Q: The target is potassium intermediate/small conductance calcium-activated channel, subfamily N, member 4, isoform CRA_b, from Euarchontoglires, possibly just one domain of it: MGGELVTGLGALRRRKRLLEFNKAEKHVHNFMMDIHYAKEMKESAARLLQEAWMYYKHTRRKDSRAARRHQRKMLAAIHTFRQVRLKHRKLREQVNSMVDISKMHMILCDLQLGLSASHLALEKRIDGLAGKLDALTELLSTALQQQPPEPIQEAT

The starting design is an 85-residue minibinder: MDFFDFDDDDDDGGDDFAYHAARIFHRLFFGEDFDDEDFEFLSRFPPKARRRLVELASEFRNASSEEETVRILEKLLAIFREALS

Predicted structure:
Amino acid sequence: MGGELVTGLGALRRRKRLLEFNKAEKHVHNFMMDIHYAKEMKESAARLLQEAWMYYKHTRRKDSRAARRHQRKMLAAIHTFRQVRLKHRKLREQVNSMVDISKMHMILCDLQLGLSASHLALEKRIDGLAGKLDALTELLSTALQQQPPEPIQEAT
Amino acid sequence: MDFFDFDDDDDDGGDDFAYHAARIFHRLFFGEDFDDEDFEFLSRFPPKARRRLVELASEFRNASSEEETVRILEKLLAIFREALS
């Protein structure tokens, strides 16, 4: 009757509890790494975008010295950004998954702007129709006041 | 959380446009929500340009070389320049 079976169940329960604890501990560790990686990614991307704009700005102003300085900073920021991305592959996968959300947000933006434009166009048409009705009403009121009313009280 | 530190030298309002443009692309890249100010700013772009921004964000995520990254940034800046005109 299974002393080995009882011992095997005990060992399996201990392994299951260890796996569950390690799983929870692994989730906390991965969460903390994801927070740090997300911050590093966002900071490096922001610096890269900022230096690209500064390079463009000084290129347009024909300030060659500043433009070259910001070009070098931009290239260094690209290098830093690529190193951060390679360093934390798990967060990179999460960012790629969030691309679909960003595409959905842009589609919703296009729909919202289109609906707002259509709504504005309809409002203008309604206002135009209301104005024509008011003008017609005023014209009728004026015409009725210019003619003395003759009572037409009985028409059979 | 604001990750950008643009110079407040005010010569033509270009830094204000640059800030909003960079913020939008940054939010698009990371899949963050847009607020009402972001939607108002995006209304300055024709729909084709807005779709191109989404495509560039995907290309930027998948860029495998420094040269490809620079080329994508040049395309991004061209879209923003066109919107300024």

Where do they meet?

A: Along the target's helices, on a surface that includes Ala46, Leu49, Trp53, Ile78 and Phe81, with basic residues such as Lys42 and Lys57 alongside. The binder uses its four helices and several loops. None of these binders has been made or tested, so structures and binding effects are all predictions.

Q: Is F4D, in the binder's opening loop, worth making?

A: Probably not; binding is predicted to fall. Phe4 rests on the target's Ala46 and Leu49, and with aspartate the model finds no reliable pose. A short, charged side chain is presumably a poor cover for that nonpolar patch.

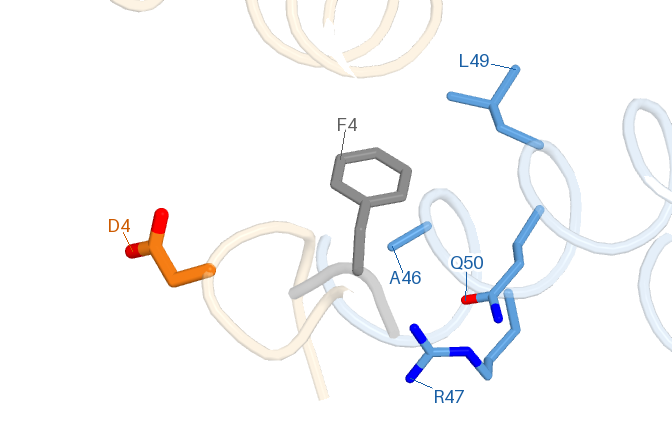
F4D laid onto the earlier design's pose near target Ala46 and Leu49, with the old side chain gray, the new one orange and target residues blue. Here and below, any dashes link polar atoms that lie close in one sampled model; a bond that most other predictions lack is treated as absent in the text.

Q: Is F4V a gain or a loss, in your view?

A: Seemingly a loss, going by the prediction. Valine is nonpolar, yet this variant also lacks a dependable pose. It may be too short to cover Ala46 and Leu49 as the ring does.

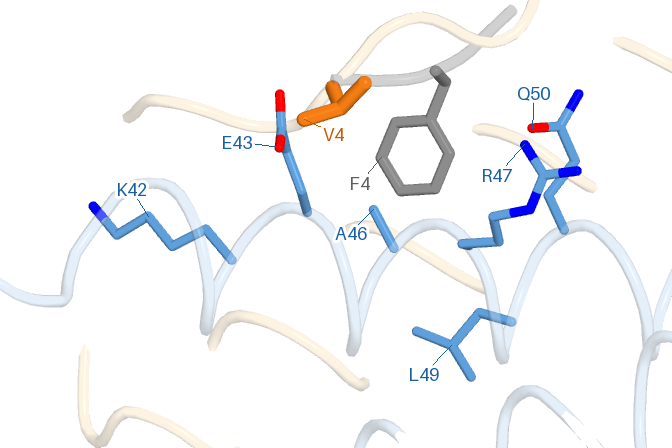
F4V with target Ala46, Leu49 and Gln50.

Q: Quick check on R51Q: gain, loss or wash?

A: A predicted wash. Neither arginine nor glutamine at this spot in binder helix 3 keeps steady contact with the target, so the starting sequence remains the working design.

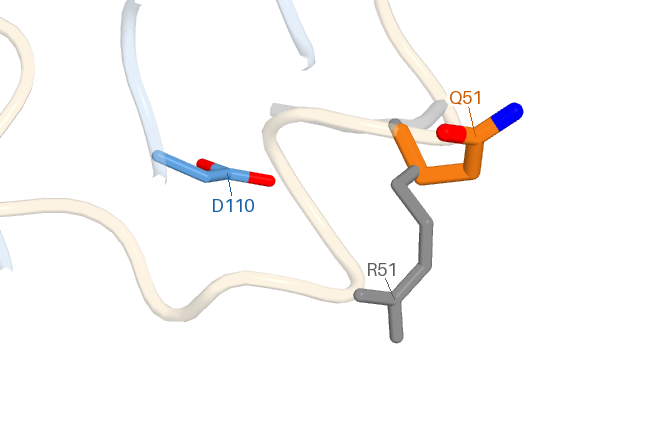
R51Q with target Asp110.

Q: Will the target be bound less tightly after F29Y?

A: No, about equally tightly in the model. Phe29, in helix 1, lies against the target's Phe81. The pose shifts, but tyrosine keeps that aromatic pairing. The added hydroxyl brings no evident benefit and isn't carried forward.

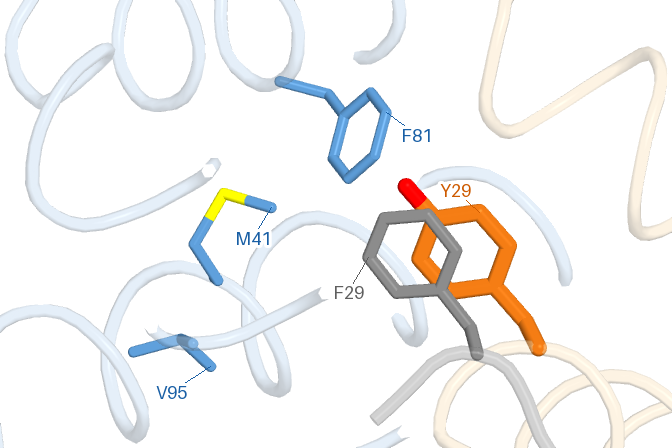
F29Y with target Met41, Phe81 and Val95.

Q: Assume F4L, D15A and L84F go in together. Is binding predicted to drop?

A: Yes, it is, and the pose becomes uncertain. The variant gives up the ring at position 4 and the salt bridge from Asp15, in helix 1, to target Lys57. It also enlarges Leu84, in helix 4, which only grazes target Trp53 and Arg60. The earlier variants make position 4 a suspect, but the blame can't be assigned.

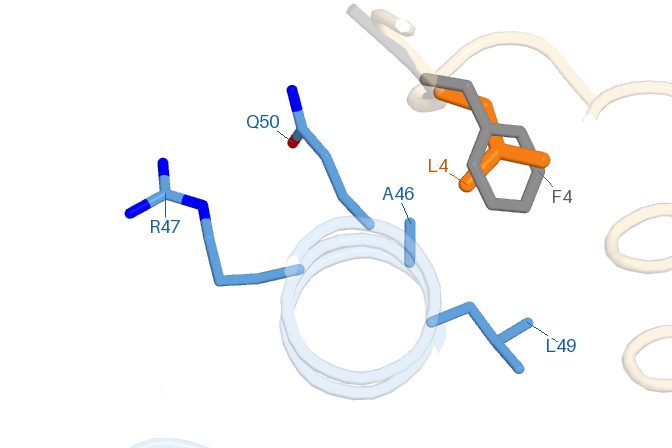
F4L with target Ala46, Leu49 and Gln50.

Q: What about S43L in helix 2? Worth it?

A: Probably not; weaker binding is expected. Ser43 sits against the target's Leu113. Leucine might seem a natural partner, but no convincing pose emerges. There may be too little room, though the contacts don't establish that.

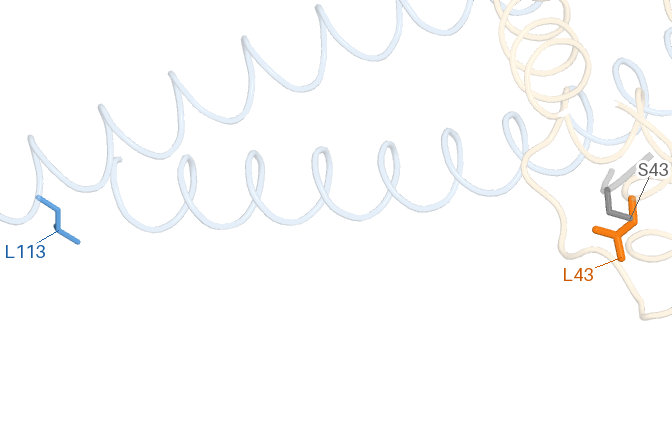
S43L with target Leu113.

Q: Would you call F3W, F17M and F30M together a gain or a loss?

A: A predicted loss, with no trustworthy pose. Phe3, in the opening loop, lies on target Lys42, Glu43 and Ala46. In helix 1, Phe17 touches target Trp53, and Phe30 covers Met41, Lys42, Ala45 and Val95. A bulkier ring or the flexible methionines could disturb this packing, but their effects can't be separated.

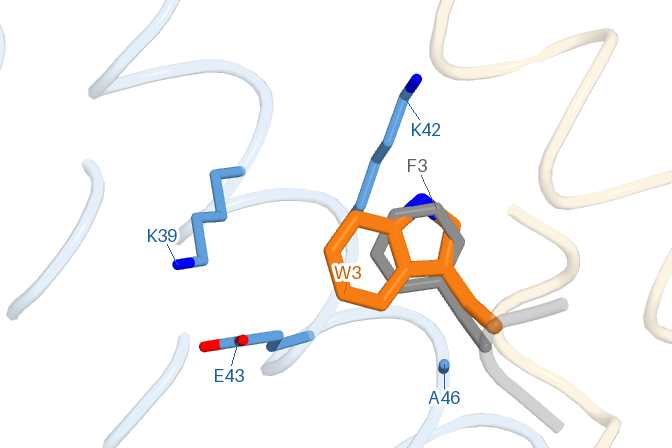
F3W with target Lys42, Glu43 and Ala46.

Q: Gain, loss or wash for L77M?

A: A large predicted gain, and this becomes the working design. In helix 4, methionine meets the same target residues as leucine: Ala52, Trp53 and Tyr56. Binder Arg81 also picks up contact with target Arg60. The contacts alone hardly explain so big a change, but an unbranched, flexible side chain may settle better against the aromatic rings.

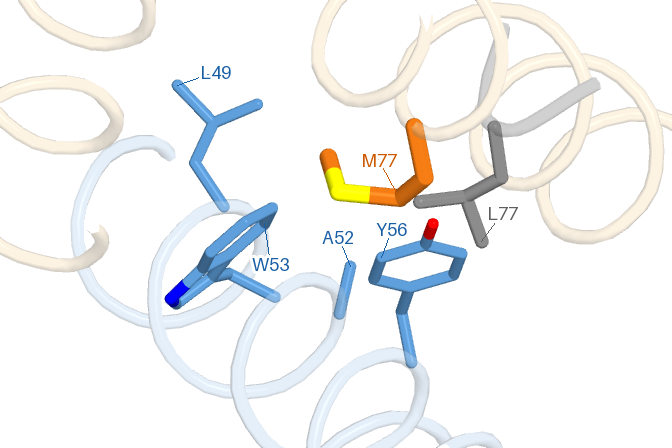
L77M with target Ala52, Trp53 and Tyr56.

Q: Does F4W loosen the hold on the target?

A: Yes, the predicted hold is far weaker. In the working design, Phe4 fits against target Ala46, Leu49 and Gln50, and tryptophan leaves no credible pose. With both smaller and larger replacements faring badly, the patch seems to suit phenylalanine's particular size and shape.

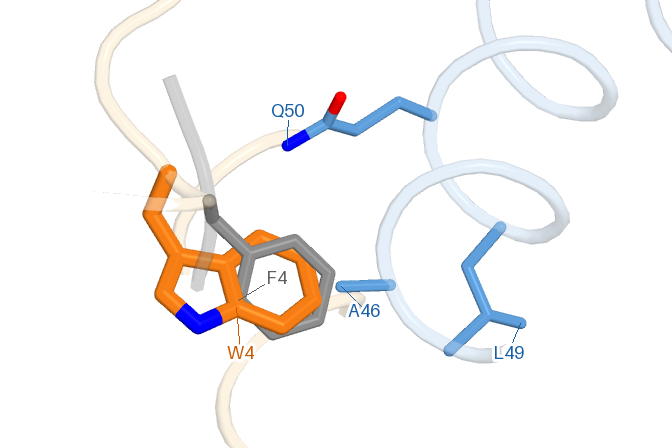
F4W with target Ala46, Leu49 and Gln50.

Q: Suppose we introduce R61N in helix 3. Is binding predicted to drop?

A: No, it's predicted to stay level. Asparagine keeps the hydrogen bond to target Asn96 and the backbone bond to Arg85, but loses arginine's packing on Asn96 and Val99. New contacts elsewhere, including a salt bridge from binder Asp8 to target Lys57, may compensate. The working design keeps arginine.

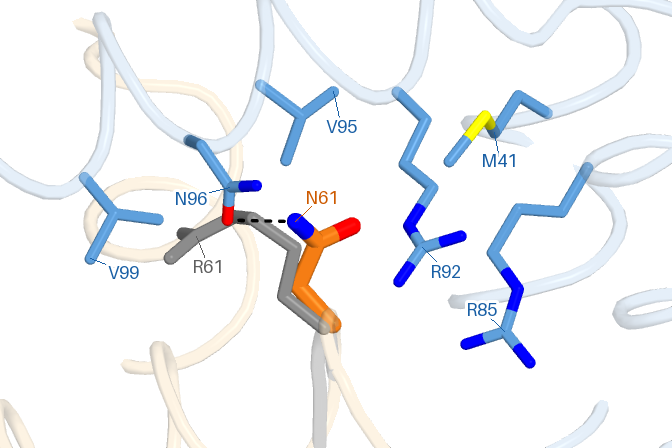
R61N with target Arg85, Asn96 and Val99.

Q: Is G14E worth making?

A: Probably, yes. A gain in binding is predicted, and the swap is kept. Gly14, in helix 1, only brushes target Trp53. Glutamate reaches the target's Arg60 and Arg61 and forms salt bridges with both, which likely explains the gain.

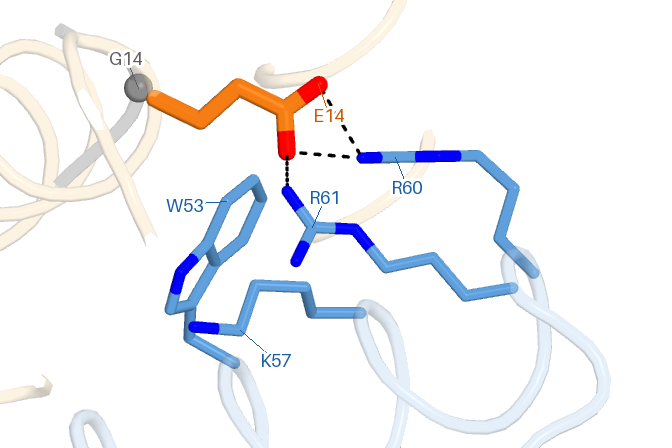
G14E with target Trp53, Arg60 and Arg61.

Q: How do you see A22L, E66D and R81Q together: gain or loss?

A: The prediction is a gain, and all three enter the working design. In helix 1, leucine packs against target Leu49, which alanine scarcely reaches. In helix 4, Asp66 gives up glutamate's contact with target Leu75, keeps Ile78 and adds a salt bridge to Arg82. Gln81 has only a faint touch on target Tyr56, where arginine packed, and binder Phe80 loses contact with target Trp53. The new packing and charge pair may outweigh those losses, but no single swap can take the credit.

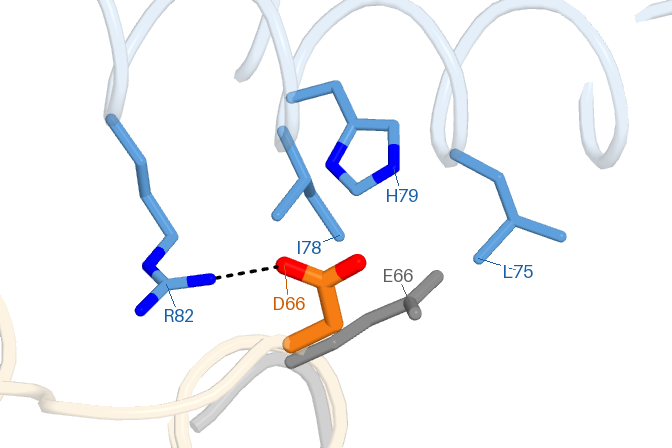
E66D with target Leu75, Ile78 and Arg82.

Q: Quick check on A18F, R27Q and G31W as a set?

A: A wash, as modelled, so none is kept. In helix 1, Phe18 adds target Tyr56 to alanine's contact with Trp53, while position 27 has no steady partner either way. In the following loop, Trp31 lies on target His105, whereas glycine just skims Ser102. Binder Tyr19 and Leu22 gain contact with Trp53, but Phe6 and Asp15 lose theirs, and Leu73 leaves target Ile78. The larger rings seem to rearrange the interface without improving it.

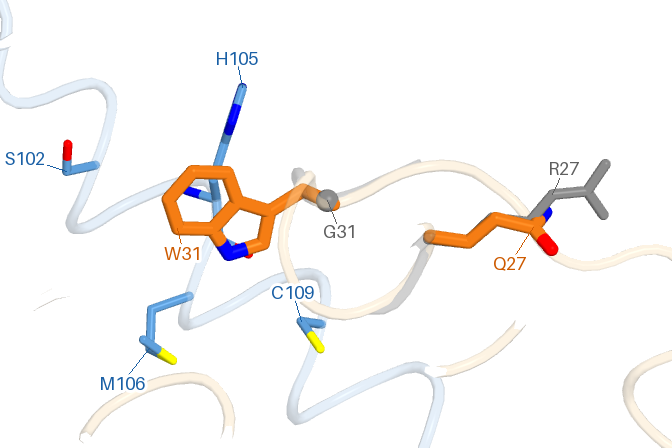
G31W and R27Q, with the old binder laid onto the new pose, near target Ser102 and His105.

Q: Will the target be held less tightly after F3Y?

A: No, about equally tightly, by prediction. Tyrosine covers target Lys42, Glu43 and Ala46 just as phenylalanine does. A backbone hydrogen bond to Arg47 appears without a clear payoff, so Phe3 stays.

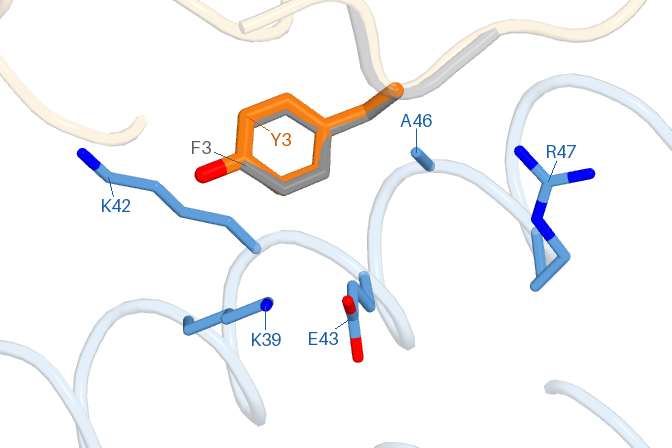
F3Y with target Lys42, Glu43, Ala46 and Arg47.

Q: Assume A78E goes into helix 4. Is a drop predicted?

A: No, binding is predicted to hold steady. Neither side chain has a lasting target contact, although a salt bridge appears elsewhere, between binder Asp12 and target Lys57. An added acid seems to do little without a partner in reach, and alanine stays.

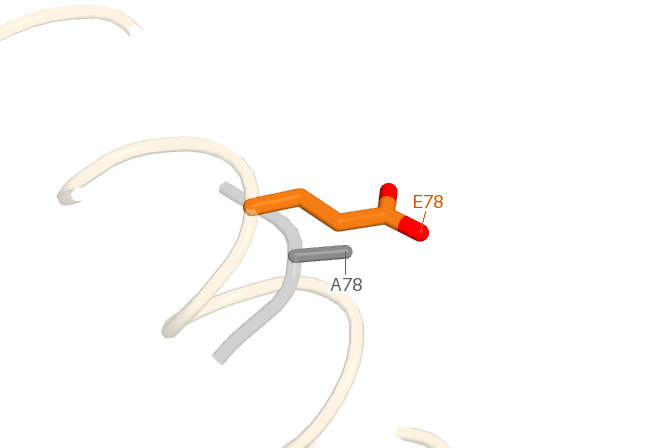
A78E, with no target residue close enough to draw.

Q: Are L22E, F60L and T69I worth making together?

A: Probably, yes. Binding is predicted to improve, and this is the new working design. Glu22 still packs on target Leu49 and adds a hydrogen bond to the backbone of Gln50. In helix 3, Leu60 loses phenylalanine's contact with target Leu48, keeps Phe81 and makes a backbone hydrogen bond to Arg85. In helix 4, Ile69 extends threonine's contact with target Ile78 to Phe81 and Arg82, as suits a larger nonpolar side chain. Binder Phe80 also returns to target Trp53. Which swap matters most is unresolved.

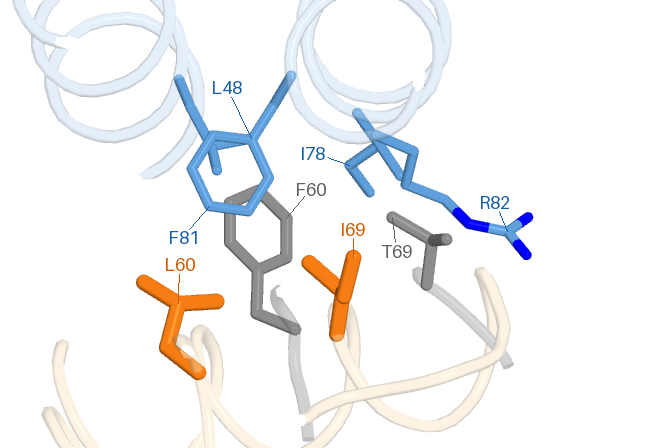
T69I and F60L with target Leu48, Ile78, Phe81 and Arg82.

Q: Is V54I a gain or a loss, in your view?

A: Seemingly neither; the prediction is a wash. Val54, in helix 3, touches target Met106, while isoleucine makes no steady contact, and binder Glu22 loses its bond to the Gln50 backbone. Neither contact appears decisive. Valine stays.

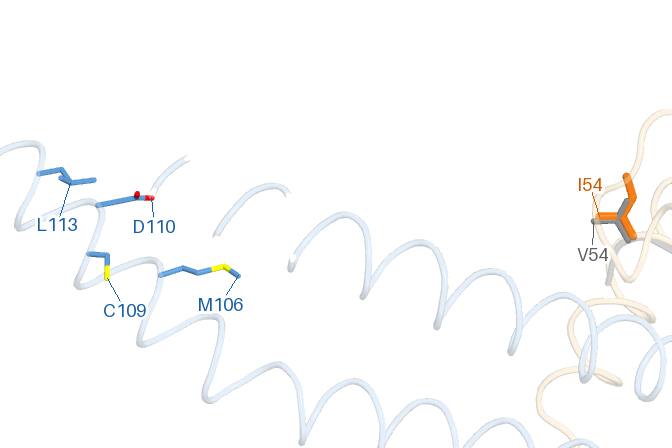
V54I with target Met106 and Leu113.

Q: Which design comes out best overall?

A: The one carrying G14E, A22E, F60L, E66D, T69I, L77M and R81Q. It has a confidently modelled interface and is predicted to bind far better than the start: MDFFDFDDDDDDGEDDFAYHAERIFHRLFFGEDFDDEDFEFLSRFPPKARRRLVELASELRNASSDEEIVRILEKLMAIFQEALS

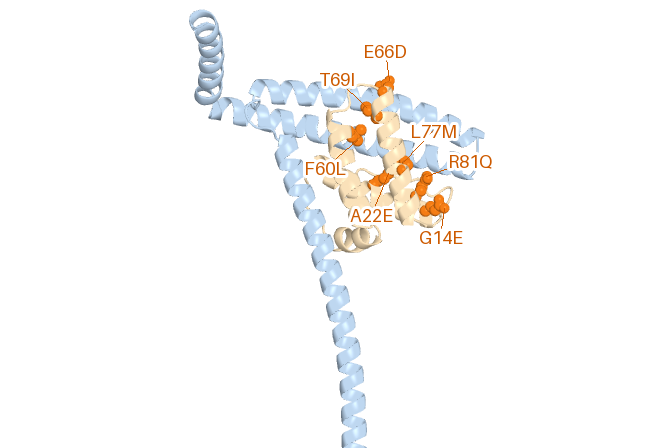
The whole final complex, with the target pale blue, the binder pale orange and side chains that differ from the start as orange spheres.

Q: So what does this target want from a binder?

A: The predictions favor well-fitted nonpolar side chains along its helices. That means phenylalanine at binder position 4, on target Ala46 and Leu49, and methionine at 77, against Ala52, Trp53 and Tyr56. Binder Phe25, His26, Phe29 and Phe30 also line the interface, and tyrosine is tolerated at 3 and 29.

They also favor acids that can reach the target's basic residues, most clearly glutamate at 14 beside Arg60 and Arg61. Asp15 pairs with target Lys57 in the model. Asp66 near target Arg82, Ile69 and Leu60 around Phe81, and Glu22 on Leu49 are supported only as parts of combined swaps.

The predictions argue against replacing Phe4 or putting leucine at 43, and they show little return from changing residues with no steady target contact, such as 51 and 78. Extra bulk or charge appears useful only where the target offers a matching surface.